A tryptophan on a helix near the end of the chain is the landmark of this site, which lies on a transposase Tn5 dimerisation domain-containing protein from the Terrabacteria group. The binder is an antibody Fv. All structures and binding outcomes here come from computer prediction, not measurement.

Target: MRPEQPCSIALETDEWQALAAVHLQTTHLPRTPPSLRDAMRWIGQLGGFLARTGDGDPGVKVLWQGFQRLHNLTIMWRLARGT

Starting Fv: VH: EVQLVESGGGLVKPGGSLKLSCAASGFTFSDDALSWVRQTPEKRLEWVAMITTVNLKKYYPDSVKGRFTISRDNAKNTLYLQMSSLRSEDTAMYYCARLNVPSGDMYWGQGTLVTVSA VL: DIQMTQSPASQSASLGESVTITCLASQTIEGALAWYQQKPGKSPQLLIYAADRLQDGVPSRFSGSGSGTKFSFKISSLQAEDFVSYYCQQGYTAPLTFGGGTKLEIK

Computed backbone of the complex, before any changes:
Amino acid sequence: MRPEQPCSIALETDEWQALAAVHLQTTHLPRTPPSLRDAMRWIGQLGGFLARTGDGDPGVKVLWQGFQRLHNLTIMWRLARGT
Amino acid sequence: EVQLVESGGGLVKPGGSLKLSCAASGFTFSDDALSWVRQTPEKRLEWVAMITTVNLKKYYPDSVKGRFTISRDNAKNTLYLQMSSLRSEDTAMYYCARLNVPSGDMYWGQGTLVTVSA
Amino acid sequence: DIQMTQSPASQSASLGESVTITCLASQTIEGALAWYQQKPGKSPQLLIYAADRLQDGVPSRFSGSGSGTKFSFKISSLQAEDFVSYYCQQGYTAPLTFGGGTKLEIK
């Protein structure tokens, strides 16, 4: 998958919305999903990726931990929406 | 800049009714799930109602189900709690709260006191 | 319902010390845990969300950790304003439930 593509190619709507809500600290989300690169970096940050200048992209272990947390955040997101 | 201001608390006798209001500002009211949380004189925190955003579903714990009704008026940026069949154990400070989703944490208002006493 | 067991109920400490408060959930809440500070006469204020994320504006001496059923909240280098009450809250499923609170008192 190309990193500039929208993350919706790989994430469900509820998932990328939950991710964006936590990252941006708002429920007032943009209508368009972030890029796959941005989403993967944000998921990495959930798993402990520091995203410092020069760190590049998050590794597999950090992403796996981040996906586990995103699952939980998606559950909470659905609760608040009533879906 | 987010503000939640509760009103409508007071002294009421057992079996009575009371309607609380919460005026909200500083955020897009319709985008957030809203809750009422109470704090007893013993300082225990109890969630007592929630209303969602998309389907406007309402959730209550068993302790208040059938007696309390949460509602929202998005045009007025106002949340309500209609309380009926009040009991002495309902005595508490009642807080309006905005759910900070998806994390499940809350931003709280100032509170309004409800005292249920003979 | 998910019961949250918070300990200790009260804790004495001196300025500059560190303290740890724990919450146990009766079933997994994964990472859906928040920590609040409540000063006398005020409403609870969010410090930590999603178990380990600091709310904006919260000093870095506050930290949280844990997942599943066991969670910890730590205050390093205690300051005078920290001697107030603290609560945990699970946001995993309704009904949303809280720990019983911890009152932190200065020695």

Binder residues carry H: or L: for the heavy or light chain and are numbered sequentially along each; target residues have no prefix. Initially, CDR-H3 rests against the tryptophan, Trp77, and its hydrophobic neighbours. CDR-H2 follows Leu79 to Thr83, CDR-H1 reaches Thr27 and His28, and the light chain meets Gln25, Arg69 and Asn72. The starting Fv serves as the current lead until a variant improves on it.

H:D32E is predicted to bind worse. In CDR-H1, H:Asp32 hydrogen-bonds to Thr27. Glutamate keeps the charge but may overreach that partner, although the variant's placement is too uncertain to tell.

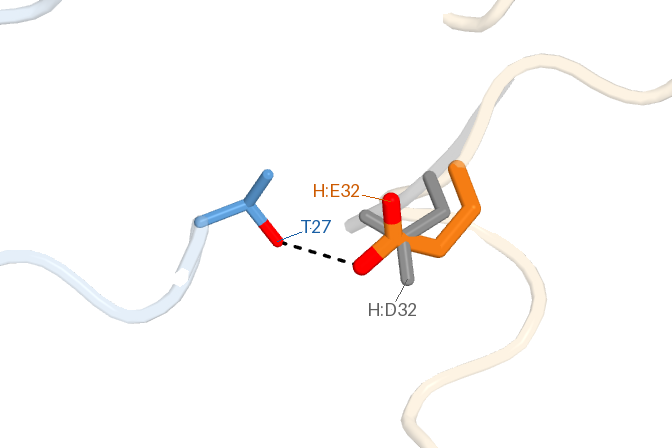
H:D32E beside Thr27, with the old side chain gray, the new one orange and target residues blue. Each close-up shows one of several predicted models, with close polar atoms joined by dashes; the text follows the consensus of the predictions, so the two can differ.

With H:K57G, the modelled interaction gets weaker. H:Lys57 in CDR-H2 lies against Gly82, and glycine has no side chain to offer there. No reliable arrangement of the complex emerges.

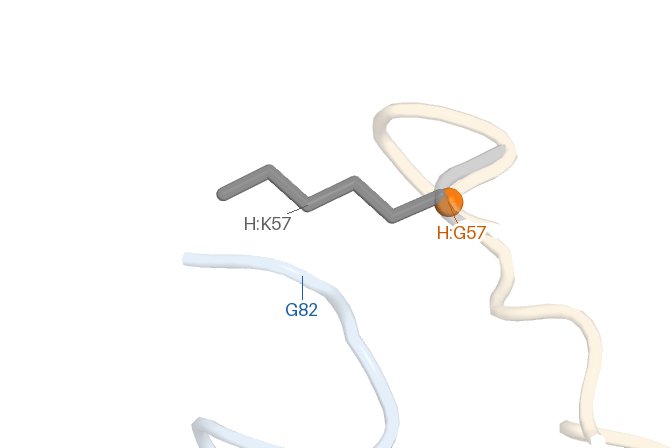
H:K57G near Gly82.

L:Y92S leaves predicted affinity about the same. The CDR-L3 tyrosine only grazes Asn72 and Ile75, and serine still brushes Ile75, so there was probably little to lose. The lead keeps tyrosine.

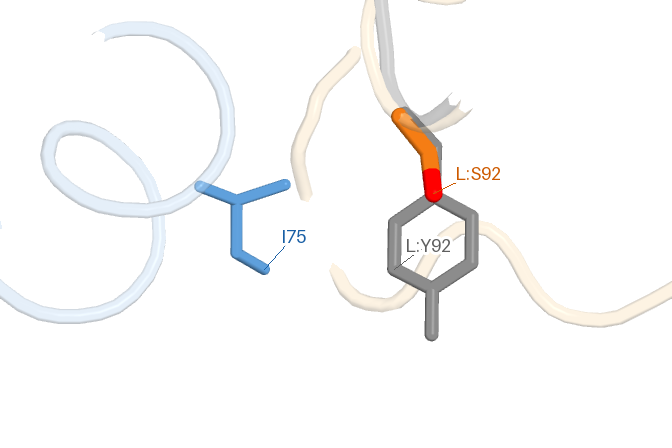
L:Y92S near Ile75, with the old binder laid onto the new pose.

H:T52I/H:G104H/L:G31L/L:D52Y is predicted to diminish binding. It alters the threonine against Ala80, Arg81 and Gly82, enlarges glycines near Met76 and Asn72, and removes L:Asp52's salt bridge to Arg69. Without a dependable pose, the cause stays open.

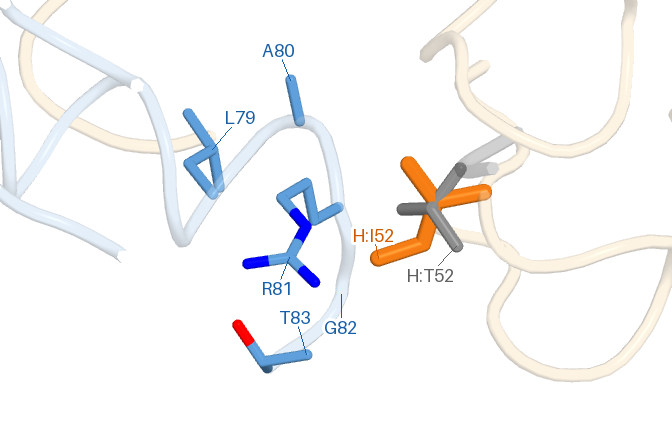
H:T52I overlaid on the earlier pose, beside Leu79 to Thr83.

Predicted affinity is far lower for H:K57I/H:P102R/L:G31R/L:Y49S, which cannot be placed with confidence. H:Pro102 had nestled against Ala21, Val22, Leu73 and Trp77, a greasy patch that should suit arginine poorly. However, the residues contacting Gly82, Asn72 and Gln25 change too.

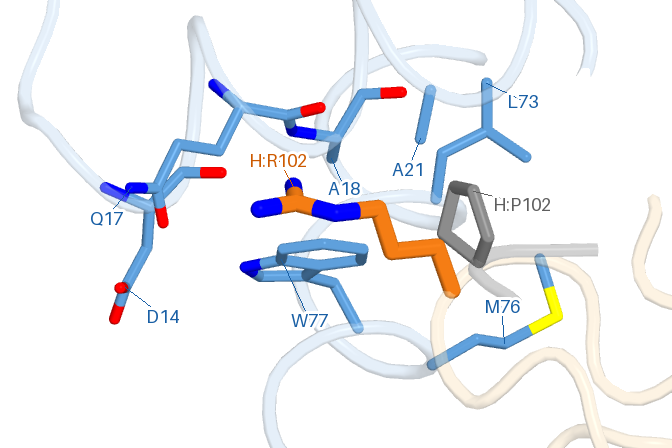
H:P102R overlaid on the earlier pose, near Ala21, Leu73, Met76 and Trp77.

H:T53A/H:G104Y makes little predicted difference and is not kept. H:Ala53 preserves the hydrogen bond to Ala80, which joins the two backbones and needs no threonine hydroxyl. H:Tyr104 leans on Met76, which glycine only skimmed, without evident net benefit.

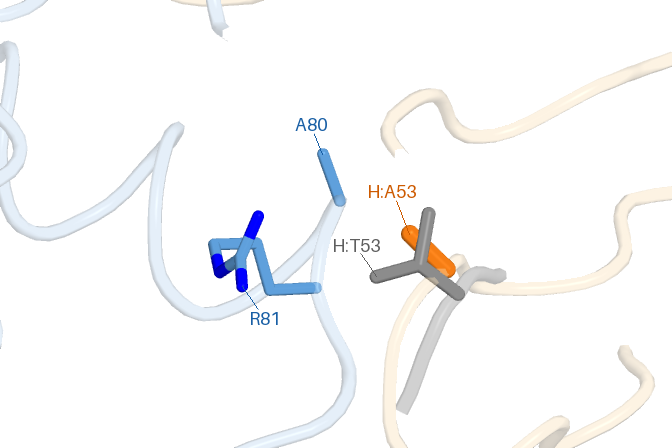
H:T53A beside Ala80 and Arg81.

H:K57L is predicted to bind worse, and its pose is uncertain. Since neither glycine nor leucine replaces lysine well beside Gly82, its long reach or charged tip may matter more than bulk alone.

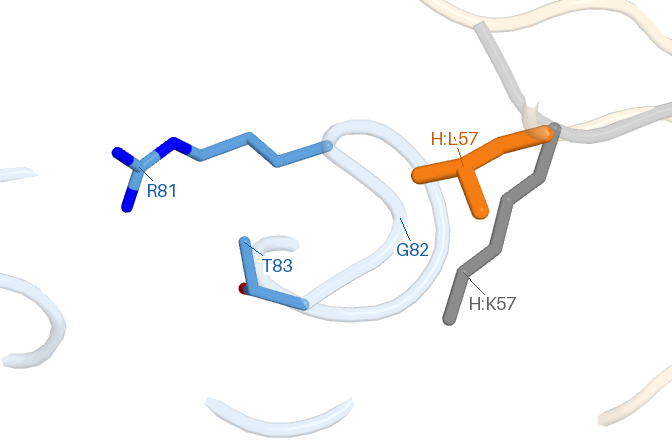
H:K57L overlaid on the earlier pose, near Arg81, Gly82 and Thr83.

The modelled interaction gets much weaker with H:D31F/L:Y49G/L:G91E/L:Y92G. The side chains that hydrogen-bonded to His28 and Gln25 disappear, a charge arrives near Met76, and the ring near Ile75 goes. No trustworthy structure is available to separate these effects.

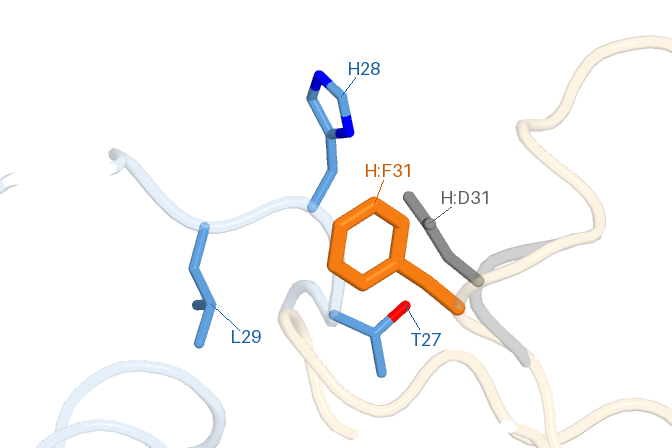
H:D31F overlaid on the earlier pose, beside Thr27, His28 and Leu29.

H:T52Y/H:S103M/L:E30K/L:Y92H is predicted to bind far worse. Tyrosine may crowd Ala80 to Gly82, where threonine fitted, and the charge reversal beside Asn72 could bring lysine near Arg69. Both are conjectures, as the complex has no settled pose and the other substitutions may contribute.

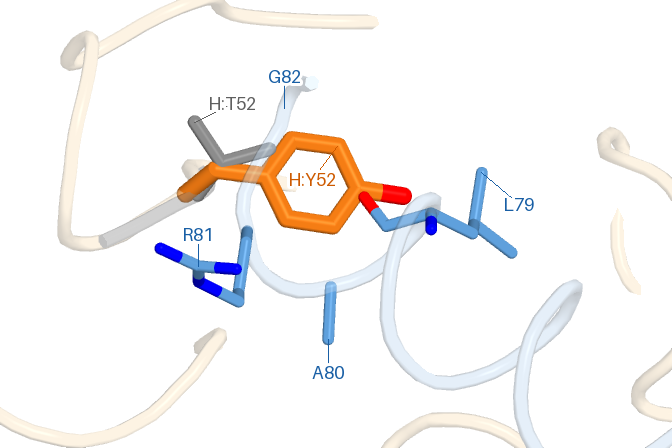
H:T52Y overlaid on the earlier pose, beside Leu79 to Gly82.

H:T52S/H:S103F/L:G31L/L:Y92F is predicted to boost binding and becomes the current lead. In CDR-H3, H:Phe103 covers Val22 and Leu73, where serine made no lasting contact. L:Phe92 sits more firmly against Asn72 and Ile75, L:Leu31 reaches the target's Leu50, and the smaller H:Ser52 retains only Arg81.

Elsewhere, H:Tyr59 gains a hydrogen bond to the Leu79 backbone, while H:Asp32 lets go of Thr27 and H:Pro102 of Ala21. Burying more hydrophobic surface plausibly helps, but no single substitution can take the credit.

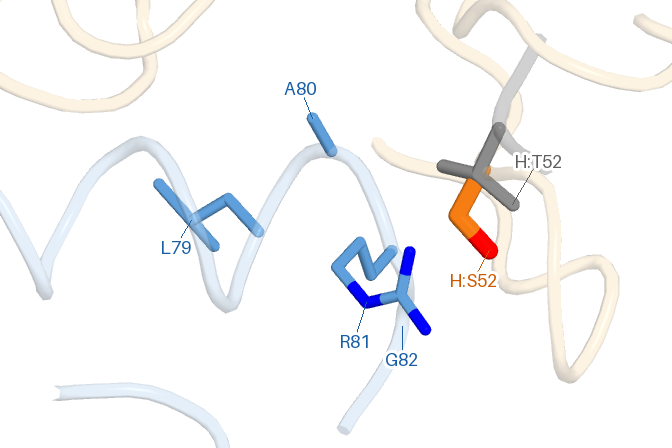
H:T52S beside Leu79, Ala80, Arg81 and Gly82.

With L:E30D, predicted affinity is higher, and the substitution is carried forward. Glutamate in CDR-L1 already touched and hydrogen-bonded to Asn72. Aspartate does the same while also resting against Arg69 and forming a salt bridge with it, so the shorter acid seems better positioned in this setting. H:Asn55 gains a backbone hydrogen bond to Arg81, and H:Val101 slips off Ala80.

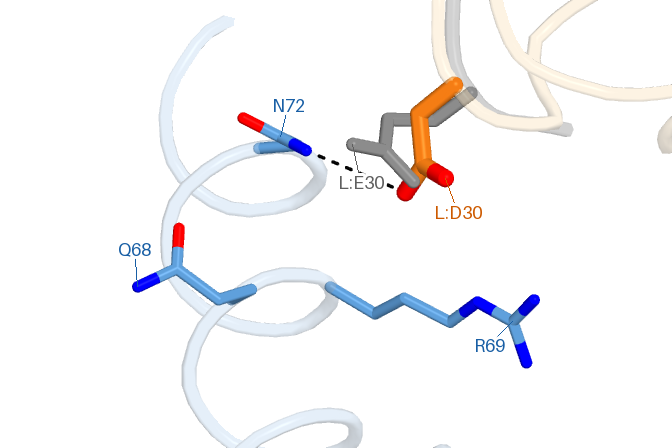
L:E30D near Gln68, Arg69 and Asn72.

H:L99F is predicted to diminish binding. The CDR-H3 leucine lightly touches Met76 and Ala80, whereas phenylalanine holds no steady contact, and L:Phe92 loses Ile75. The rigid ring may disturb the fit of nearby loops.

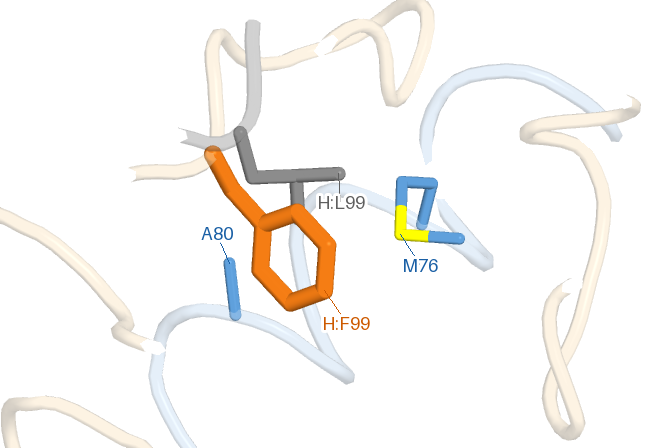
H:L99F near Met76 and Ala80.

The modelled interaction gets stronger with H:T28R/L:A32E, which takes over as the current lead. H:Arg28 lies along His28 and hydrogen-bonds to it, where threonine scarcely reached. L:Glu32 forms a salt bridge with Arg69, replacing an alanine with no stable contact, and H:Val101 regains Ala80. Either longer, polar side chain could account for the gain.

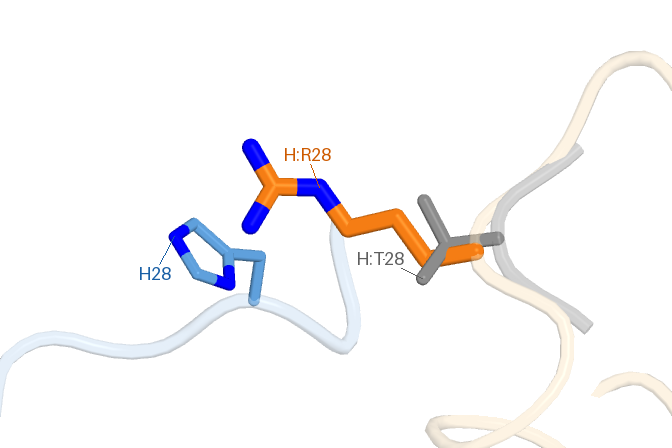
H:T28R beside His28.

L:D30G leaves predicted binding essentially unchanged, and the lead keeps aspartate. Glycine gives up the Arg69 salt bridge and the Asn72 hydrogen bond. L:Glu32 also loses its salt bridge but settles against Asn72 and Leu73, perhaps compensating. These charge pairs therefore appear dispensable in this background.

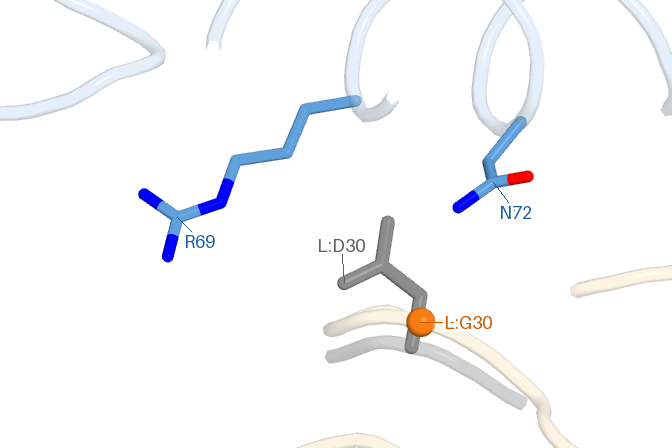
L:D30G near Arg69 and Asn72.

For H:N55R/H:Y59D/H:G104R/L:A94S, predicted affinity is far lower, with no credible pose. H:Asn55 and H:Tyr59 had hydrogen-bonded to the target backbone at Arg81, Gly82 and Leu79, while the other two positions skirted Met76. Disturbing those bonds or bringing charge to a hydrophobic surface could each be costly.

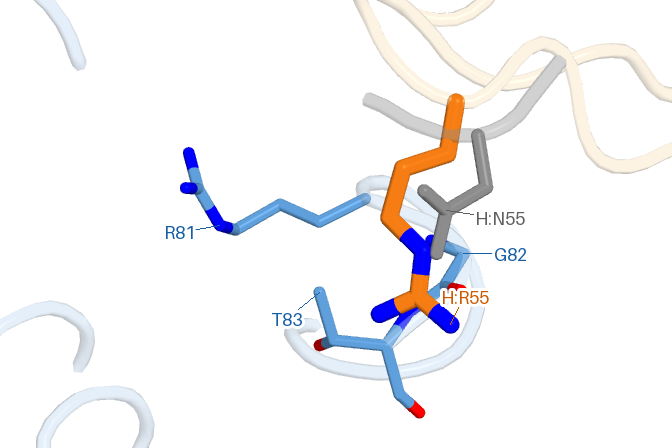
H:N55R overlaid on the earlier pose, near Arg81, Gly82 and Thr83.

H:A33G/H:T53G/H:V54I/H:Y59F is predicted to bind worse. H:Phe59 still rests on Leu79 but lacks the hydroxyl that bonded to its backbone. H:Ile54 loses Thr83, though it and H:Gly53 keep their backbone bonds, and H:Gly33 trades packing on Ala80 for a backbone bond. Neighbouring contacts shift both ways. The missing hydroxyl or the added flexibility of glycine might explain the decline.

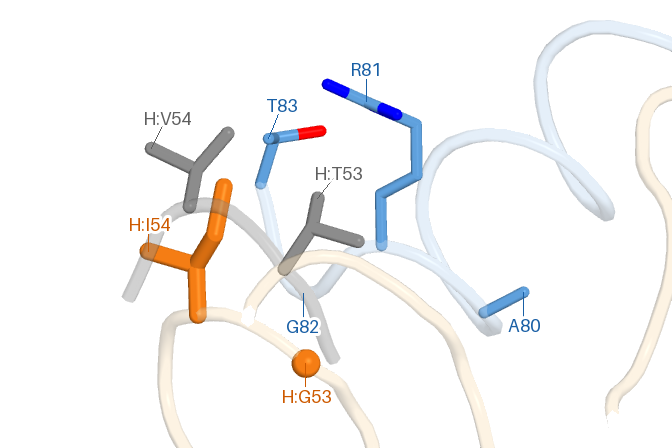
H:V54I/H:T53G beside Ala80 to Thr83.

With L:G91E, the modelled interaction gets much weaker. Like the CDR-L3 glycine it replaces, glutamate only brushes Met76. H:Tyr59 loses its bond to Leu79 and L:Asp30 its hold on Arg69, while H:Pro102 and L:Glu32 gain contacts. These shifts hardly explain so large a drop; a charged side chain may simply be hard to accommodate here.

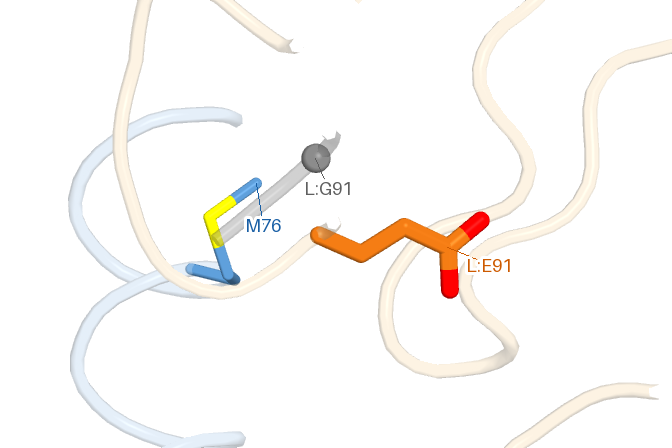
L:G91E near Met76.

The best design overall carries H:T28R/H:T52S/H:S103F/L:E30D/L:G31L/L:A32E/L:Y92F. It is predicted to bind far better than the starting Fv, and its modelled interface is moderately confident.

Final Fv: VH: EVQLVESGGGLVKPGGSLKLSCAASGFRFSDDALSWVRQTPEKRLEWVAMISTVNLKKYYPDSVKGRFTISRDNAKNTLYLQMSSLRSEDTAMYYCARLNVPFGDMYWGQGTLVTVSA VL: DIQMTQSPASQSASLGESVTITCLASQTIDLELAWYQQKPGKSPQLLIYAADRLQDGVPSRFSGSGSGTKFSFKISSLQAEDFVSYYCQQGFTAPLTFGGGTKLEIK

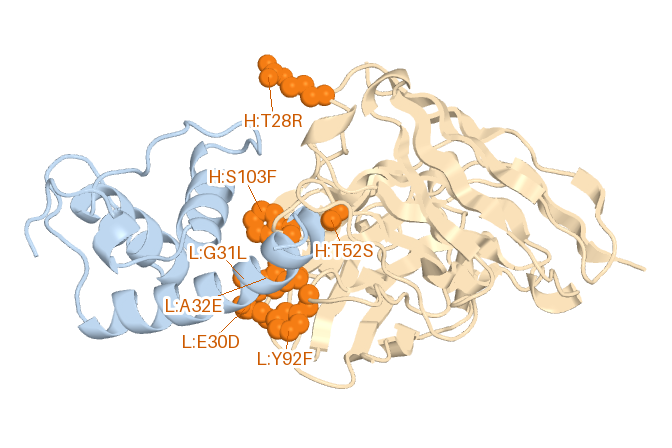
The final complex, with the target pale blue, the binder pale orange and side chains that differ from the start as orange spheres.

The predictions favor hydrophobic cover for the target's helices: H:Val101 on Trp77 and Ala80, H:Pro102 and H:Phe103 on Val22 and Leu73, H:Leu99 on Met76, and L:Phe92 on Ile75. From Leu79 to Gly82, they favor hydrogen bonds to the target backbone, supplied by the main chain of H:53 to H:55 and by polar residues such as H:Asn55, H:Lys57 and H:Tyr59, with a small residue at H:52. At the edges, His28 accommodates a long donor at H:28, and Arg69 accepts acids at L:30 and L:32, although those salt bridges seem replaceable.

The clearest things to avoid are glutamate at L:91, glycine or leucine at H:57, phenylalanine at H:99 and, at least in the starting Fv, glutamate at H:32. Bulk at H:52 and charge at H:102 or H:104 also look unfavorable, but that evidence comes only from combined substitutions.